The starting design is an 83-residue minibinder, and the model finds no reliable way to seat it on its target, a phage protein from Chlamydiia. Every structure and binding effect here, however plausible, is computed rather than measured.

Target: MENKFTWGDPVVIAKNAPLNFHPGEFASVCGFYKISSEEGAKEFQCKLGDWVYTVEFSDRSDIQIAELYLEKYDAK

Starting binder: GKTYRLRIEVRVVREDGVVIETSGEKDLEADDEDRPEVNLGPRLEGLSVEEAKEALKERELRILKRNQKPKELEVDVSIERVN

Predicted structure:
Amino acid sequence: MENKFTWGDPVVIAKNAPLNFHPGEFASVCGFYKISSEEGAKEFQCKLGDWVYTVEFSDRSDIQIAELYLEKYDAK
Amino acid sequence: GKTYRLRIEVRVVREDGVVIETSGEKDLEADDEDRPEVNLGPRLEGLSVEEAKEALKERELRILKRNQKPKELEVDVSIERVN
């Protein structure tokens, strides 16, 4: 599967994401890799082969989050 | 209007031996002063091409060092006009 986002893409955390992933917040993609282990899939609540992204928020904090919890930024 | 192509290539060798190699590109539009309009995290707007490259490289190095515990880390950032 190809990654949906790349460096610098604006994203928003999906409203249905778990609270620890900051649902509803805006961020920018600053890294990504494919999950290749069951431990990683459990950690990010996703499946083997899914993409996990590092995203940075406006306060310069960052998290890692699975693609399924990211939406393209819609500024309007 | 002018369009710039951002390319980022990353190679990480983690302390545990895992190798991560990723790359990507994105086209950026220029602002009124021919600067790339970069929405690459908080407030990277208004930078010249060279300033944007340096800021992005610094950010990637900082984040990768924090998140991947690398023993080897290479980040290459380029921004080139495509029109």

Each mutant is made from the best design so far, the incumbent, and compared with it. Residues belong to the binder unless identified as the target's.

Problem: In the model, does the loop mutation E37P tighten or loosen the complex?

Solution: Neither; predicted binding is about the same. With no dependable pose for either Glu37 or Pro37, there are no contacts to interpret. The starting design stays.

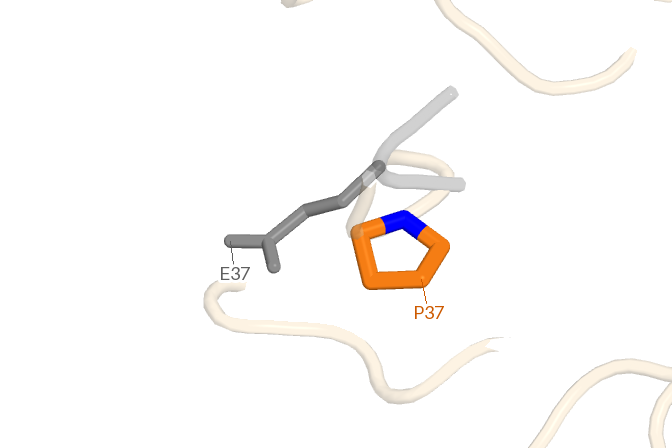
E37P, with no target residue near enough to draw; close-ups show old side chains gray, new ones orange and target residues blue. Only one of the repeated predictions is pictured each time, with dashes for its possible hydrogen bonds; the text counts only contacts that most of the models share.

Problem: How does N67H, in the helix, compare with the incumbent in predicted affinity?

Solution: It outperforms it and takes its place. A definite pose appears, with His67 hydrogen bonding to target Asp62 and packing on target Gln64. The imidazole ring probably suits this polar patch by offering both a hydrogen-bonding group and a flat surface.

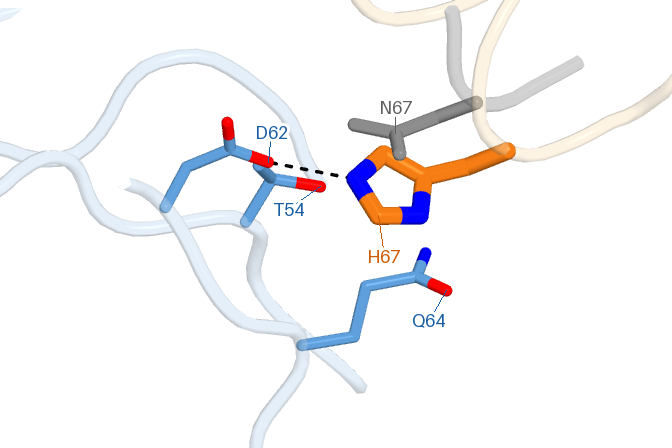
N67H with target Thr54, Asp62 and Gln64.

Problem: Any predicted binding penalty from E37P on this new background?

Solution: None, and no real bonus either. Neither glutamate nor proline keeps in touch with the target from this loop position, and Glu37 stays.

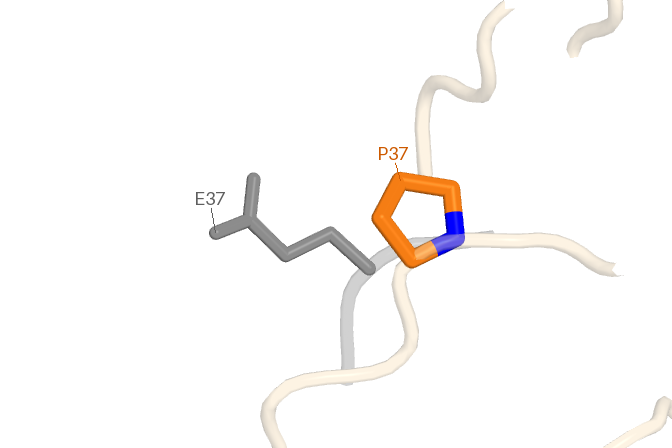
E37P, with no target residue within drawing range.

Problem: Is the mutant with R43L in a loop and S78V in the third strand predicted to bind worse?

Solution: No, it is about equivalent, and the incumbent remains. Leu43 packs on target Ser58 and Arg60, where Arg43 had no lasting contact, and His67 adds a hydrogen bond to target Gln64. Position 78 stays off the interface. Extra contacts do not guarantee a gain.

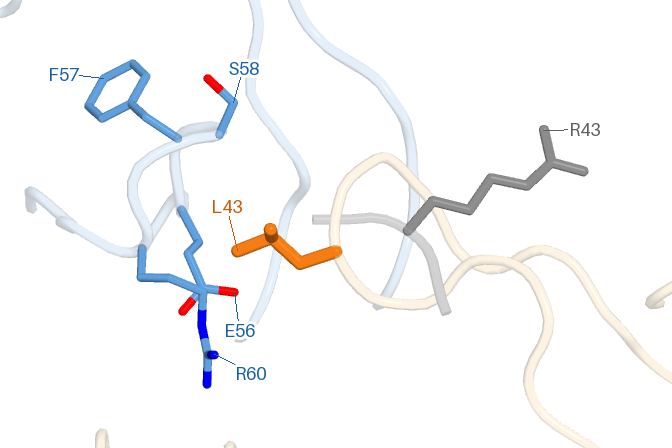
R43L with target Glu56, Phe57, Ser58 and Arg60.

Problem: Which way does predicted affinity move with I8M, in the first strand?

Solution: Hardly anywhere. Both side chains pack on target Trp7, whose indole ring seems content with either hydrophobic partner. Ile8 stays.

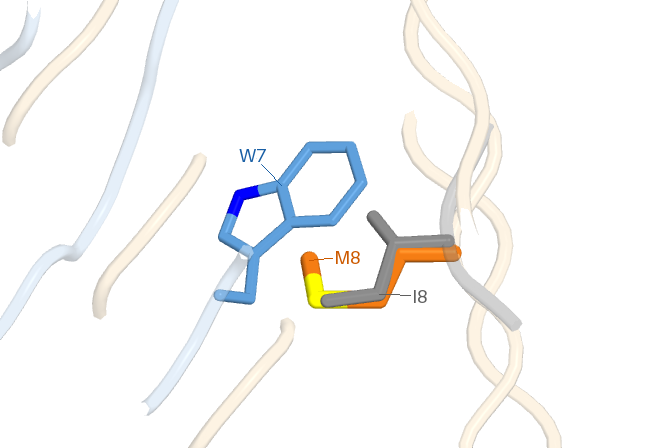
I8M with target Trp7.

Problem: After K26W, in the second strand, does the modelled binder hold on more or less avidly?

Solution: Less avidly, so Lys26 stays. The lysine packs on target Thr6, hydrogen bonds to the backbone of target Gly8 and forms a salt bridge with target Asp9. Bulky, neutral tryptophan cannot supply that charge, which may be why the pose becomes uncertain.

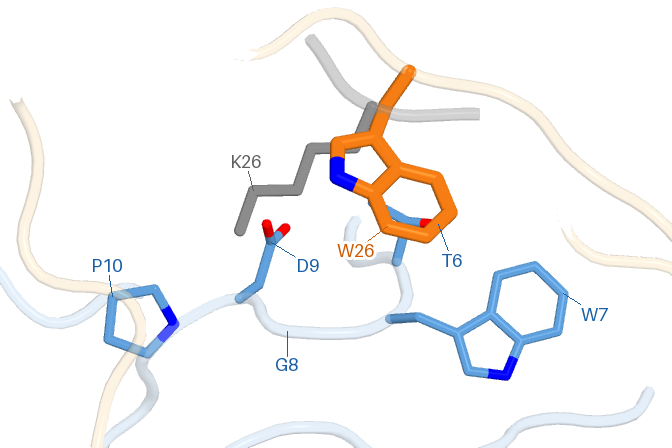
K26W with target residues Thr6 through Pro10.

Problem: Do L40I in a loop and E60D and R66M in the helix tighten or loosen the modelled complex?

Solution: They loosen it, leave no reliable pose and are discarded. Leu40 only grazes target Ser28 and Glu56, but Glu60 packs on and hydrogen bonds to target Trp7, and Arg66 forms a salt bridge with target Asp62. Aspartate shortens the reach and methionine removes the charge; either could matter.

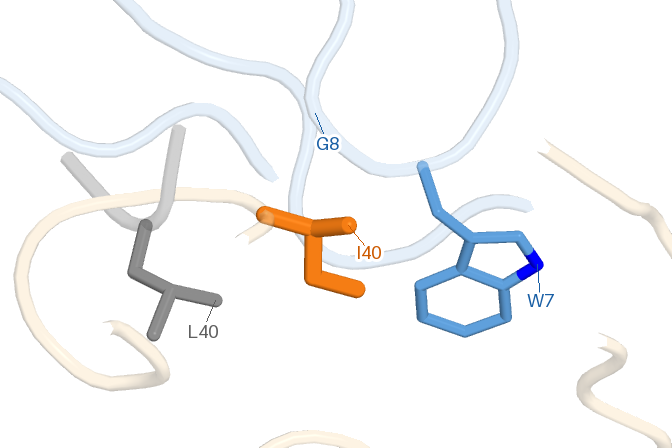
L40I with target Trp7 and Gly8.

Problem: How does a mutant with the loop mutations P42G and R43Q, plus H67E, compare in predicted affinity?

Solution: It falls far short and is dropped, with no trustworthy pose. Pro42 had packed on target Arg60, while Arg43 had no steady partner. Glycine may slacken the loop, but H67E is the likelier suspect, replacing a helpful histidine with a negative charge beside target Asp62.

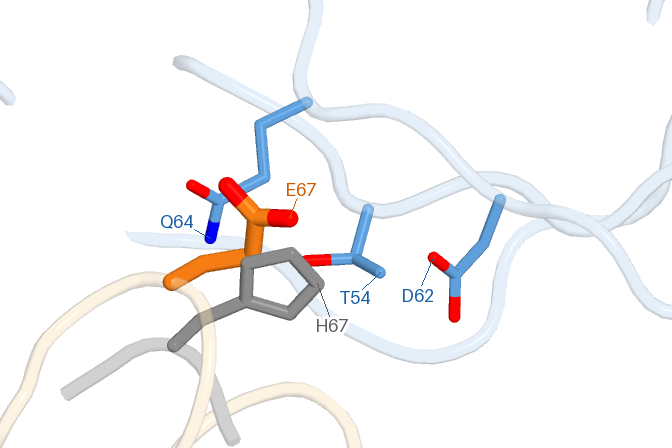
H67E with target Thr54, Asp62 and Gln64.

Problem: Any predicted penalty from the loop mutation G41N with E60D and R66H?

Solution: Yes; the pose is again uncertain, and the incumbent stands. Gly41 only brushes target Ser28, though its loop may need glycine's flexibility. Shortening Glu60 and removing Arg66 have now lost together twice, but their effects remain entangled.

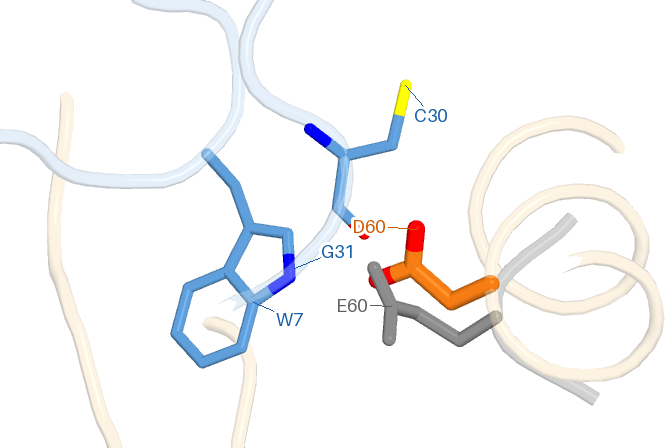
E60D with target Trp7, Cys30 and Gly31.

Problem: Is K26L with the helix mutation R62M predicted to bind worse than the incumbent?

Solution: Yes, and both are rejected. Neutral side chains replace two salt bridge partners, Lys26 for target Asp9 and Arg62 for target Glu56, and no clear pose survives. Lost charge pairing is a reasonable explanation, though we cannot divide the blame.

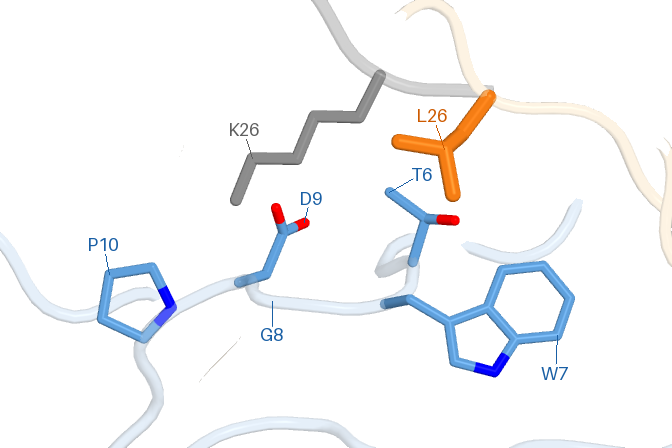
K26L with target residues Thr6 through Pro10.

Problem: Which way does predicted affinity move with P42L in the loop and R59Y in the helix?

Solution: Upward, giving a new incumbent. Arg59 packed on target Cys30 and formed a salt bridge with target Glu56; Tyr59 packs on both and hydrogen bonds to the glutamate. Leu42 only skims target Glu56 and Arg60, where proline had packed on the latter. Tyrosine's ring and hydroxyl may suit this mixed surface, but neither mutation is tested alone.

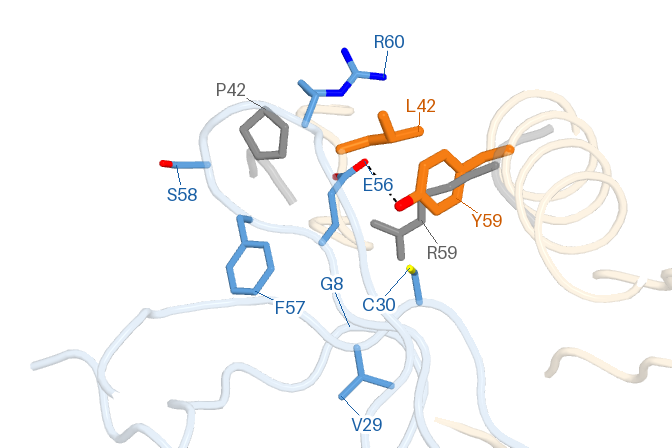
R59Y and P42L with nearby target residues, including Cys30, Glu56 and Arg60.

Problem: After R43L and L44I in the loop and K65R in the helix, is modelled binding more or less avid?

Solution: Apparently neither, so none is kept. These positions make no persistent target contact before or after; even Leu43 lacks the packing it showed earlier.

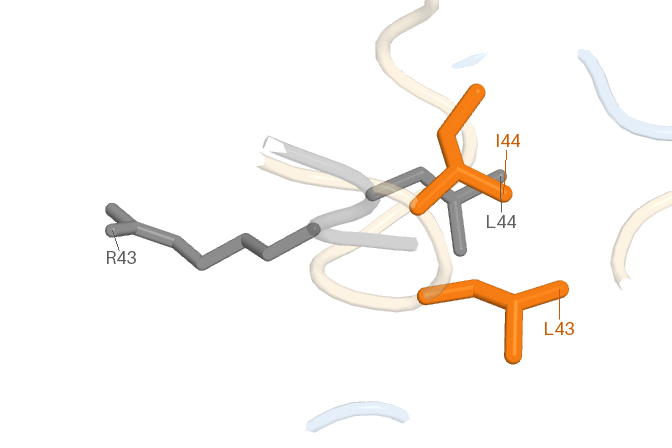
R43L and L44I, with the old binder laid onto the new pose and no target residue near enough to draw.

Problem: Do I8L, G41K and E60Q tighten or loosen the modelled complex?

Solution: They loosen it greatly and are discarded, leaving no dependable pose. Ile8 and Glu60 both contact target Trp7, while Gly41 lies lightly against target Ser28, Glu56 and Arg60. A long lysine might crowd that spot or meet repulsion from the arginine, but the cause is not isolated.

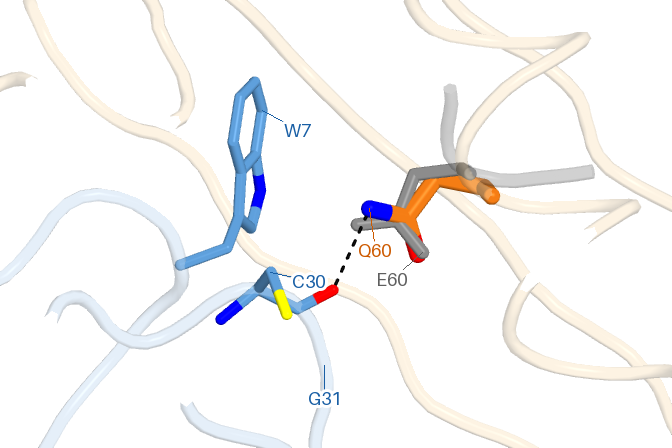
E60Q with target Trp7, Cys30 and Gly31.

Problem: How do the loop mutations R35L and V38P, with K53R in the helix, compare in predicted affinity?

Solution: They outperform the incumbent and are carried forward. None of these positions held the target before, and now only Pro38 grazes target Gly8. Elsewhere, Val10 gains packing on target Trp7, Thr22 on target Tyr33, and Lys26 regains its hydrogen bond to the target's Gly8 backbone. Leu40 stops packing on target Trp7, and His67 on target Asp62. The benefit looks indirect, perhaps through a reshaped loop.

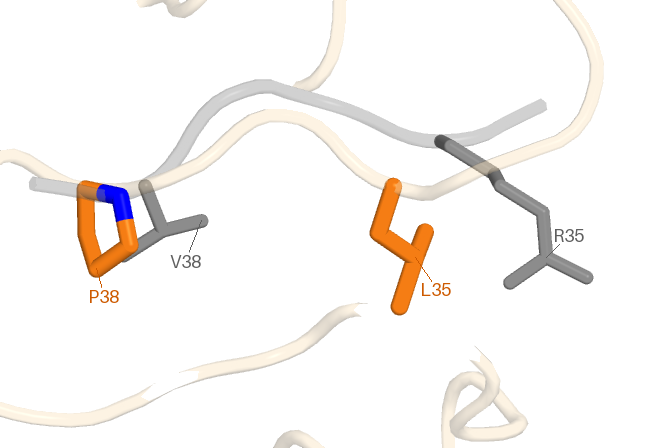
V38P and R35L, with no target residue within drawing range.

Problem: Any predicted penalty from I20M and K26I in the second strand, with L40A?

Solution: Yes, so the incumbent stays. The pose shifts, and Met20 extends isoleucine's contact with target Tyr33 to target Ile35, Phe44 and Val52. But Ile26 trades lysine's polar bonds for packing on target Trp7, and Ala40 loses leucine's packing on target Gly8 and Cys30.

Val10 moves from target Trp7 to Tyr33, Thr22 leaves that tyrosine, and Asn39 loses its backbone hydrogen bond to target Ser28. Arg14 pairs with target Glu43, but the like-charged Asp16 also comes close. The new contacts seem not to repay the losses.

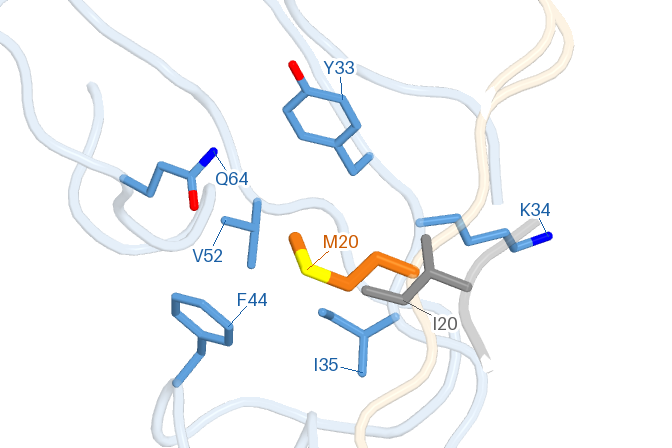
I20M with target residues including Tyr33, Ile35, Phe44 and Val52, the old binder laid onto the new pose.

Problem: Is E60T, with D76E and I79L in the third strand, predicted to bind worse?

Solution: No, it is better and becomes the incumbent. Thr60 gives up glutamate's hydrogen bond and packing with target Trp7, while positions 76 and 79 stay off the interface. The contacts do not explain the gain, but they caution against blaming earlier losses on removing Glu60.

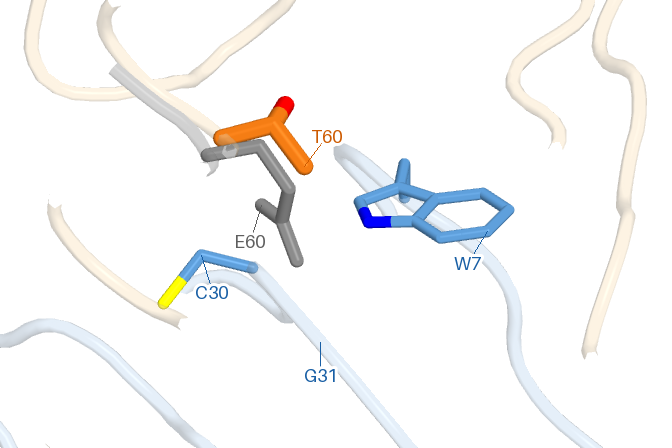
E60T with target Trp7, Cys30 and Gly31.

Problem: Which way does predicted affinity move with K26R and the helix mutations Y59L and I63M?

Solution: Sharply downward, so none is kept. Arg26 still hydrogen bonds to the target's Gly8 backbone and packs there, but misses target Asp9 despite its charge. Leu59 loses tyrosine's hold on target Cys30 and Glu56, and Met63 keeps target Cys30 but loses Thr54. Asn39 also loses its hydrogen bonds to target Gly8 and Ser28. These losses probably compound.

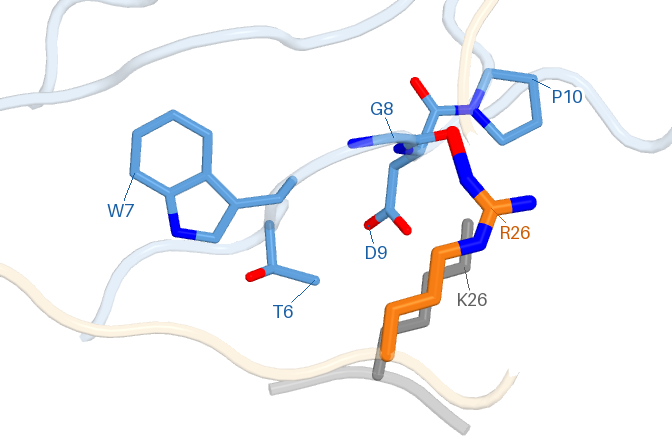
K26R with target residues Thr6 through Pro10.

The best design carries R35L, V38P, P42L, K53R, R59Y, E60T, N67H, D76E and I79L. It has a confident modelled interface and is predicted to bind far better than the start.

Final binder: GKTYRLRIEVRVVREDGVVIETSGEKDLEADDEDLPEPNLGLRLEGLSVEEAREALKEYTLRILKRHQKPKELEVEVSLERVN

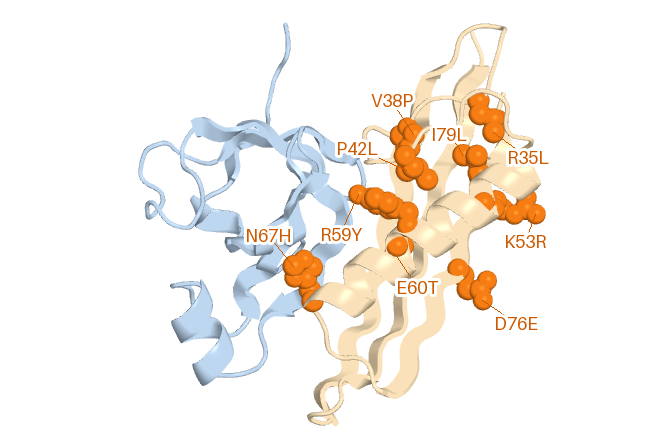
The final complex, with the target pale blue, the binder pale orange and side chains that differ from the start as orange spheres.

What does this target want? The predictions favor hydrophobic side chains at positions 8 and 10 against target Trp7, with Ile20 and Thr22 against target Tyr33. They favor lysine at 26, bridging the target's Gly8 backbone and Asp9; every mutant replacing it fares worse, though only tryptophan is tried alone. In the loop, Asn39 hydrogen bonds to target Gly8 and Ser28, Leu40 packs on target Gly8 and Cys30, and the Gly41 backbone bonds to target Glu56.

Along the helix, the predictions favor Tyr59 and Ile63 over target Cys30, with the tyrosine's hydroxyl available to target Glu56. Arg66 and His67 supply a positive charge and a hydrogen-bonding ring for target Asp62, while His67 and the following Gln68 engage target Gln64. The modelled losses argue against neutralizing 26 or 66, putting an acid at 67, enlarging Gly41 or trading polar anchors for extra hydrophobic contact, though most of these warnings rest on combined mutations.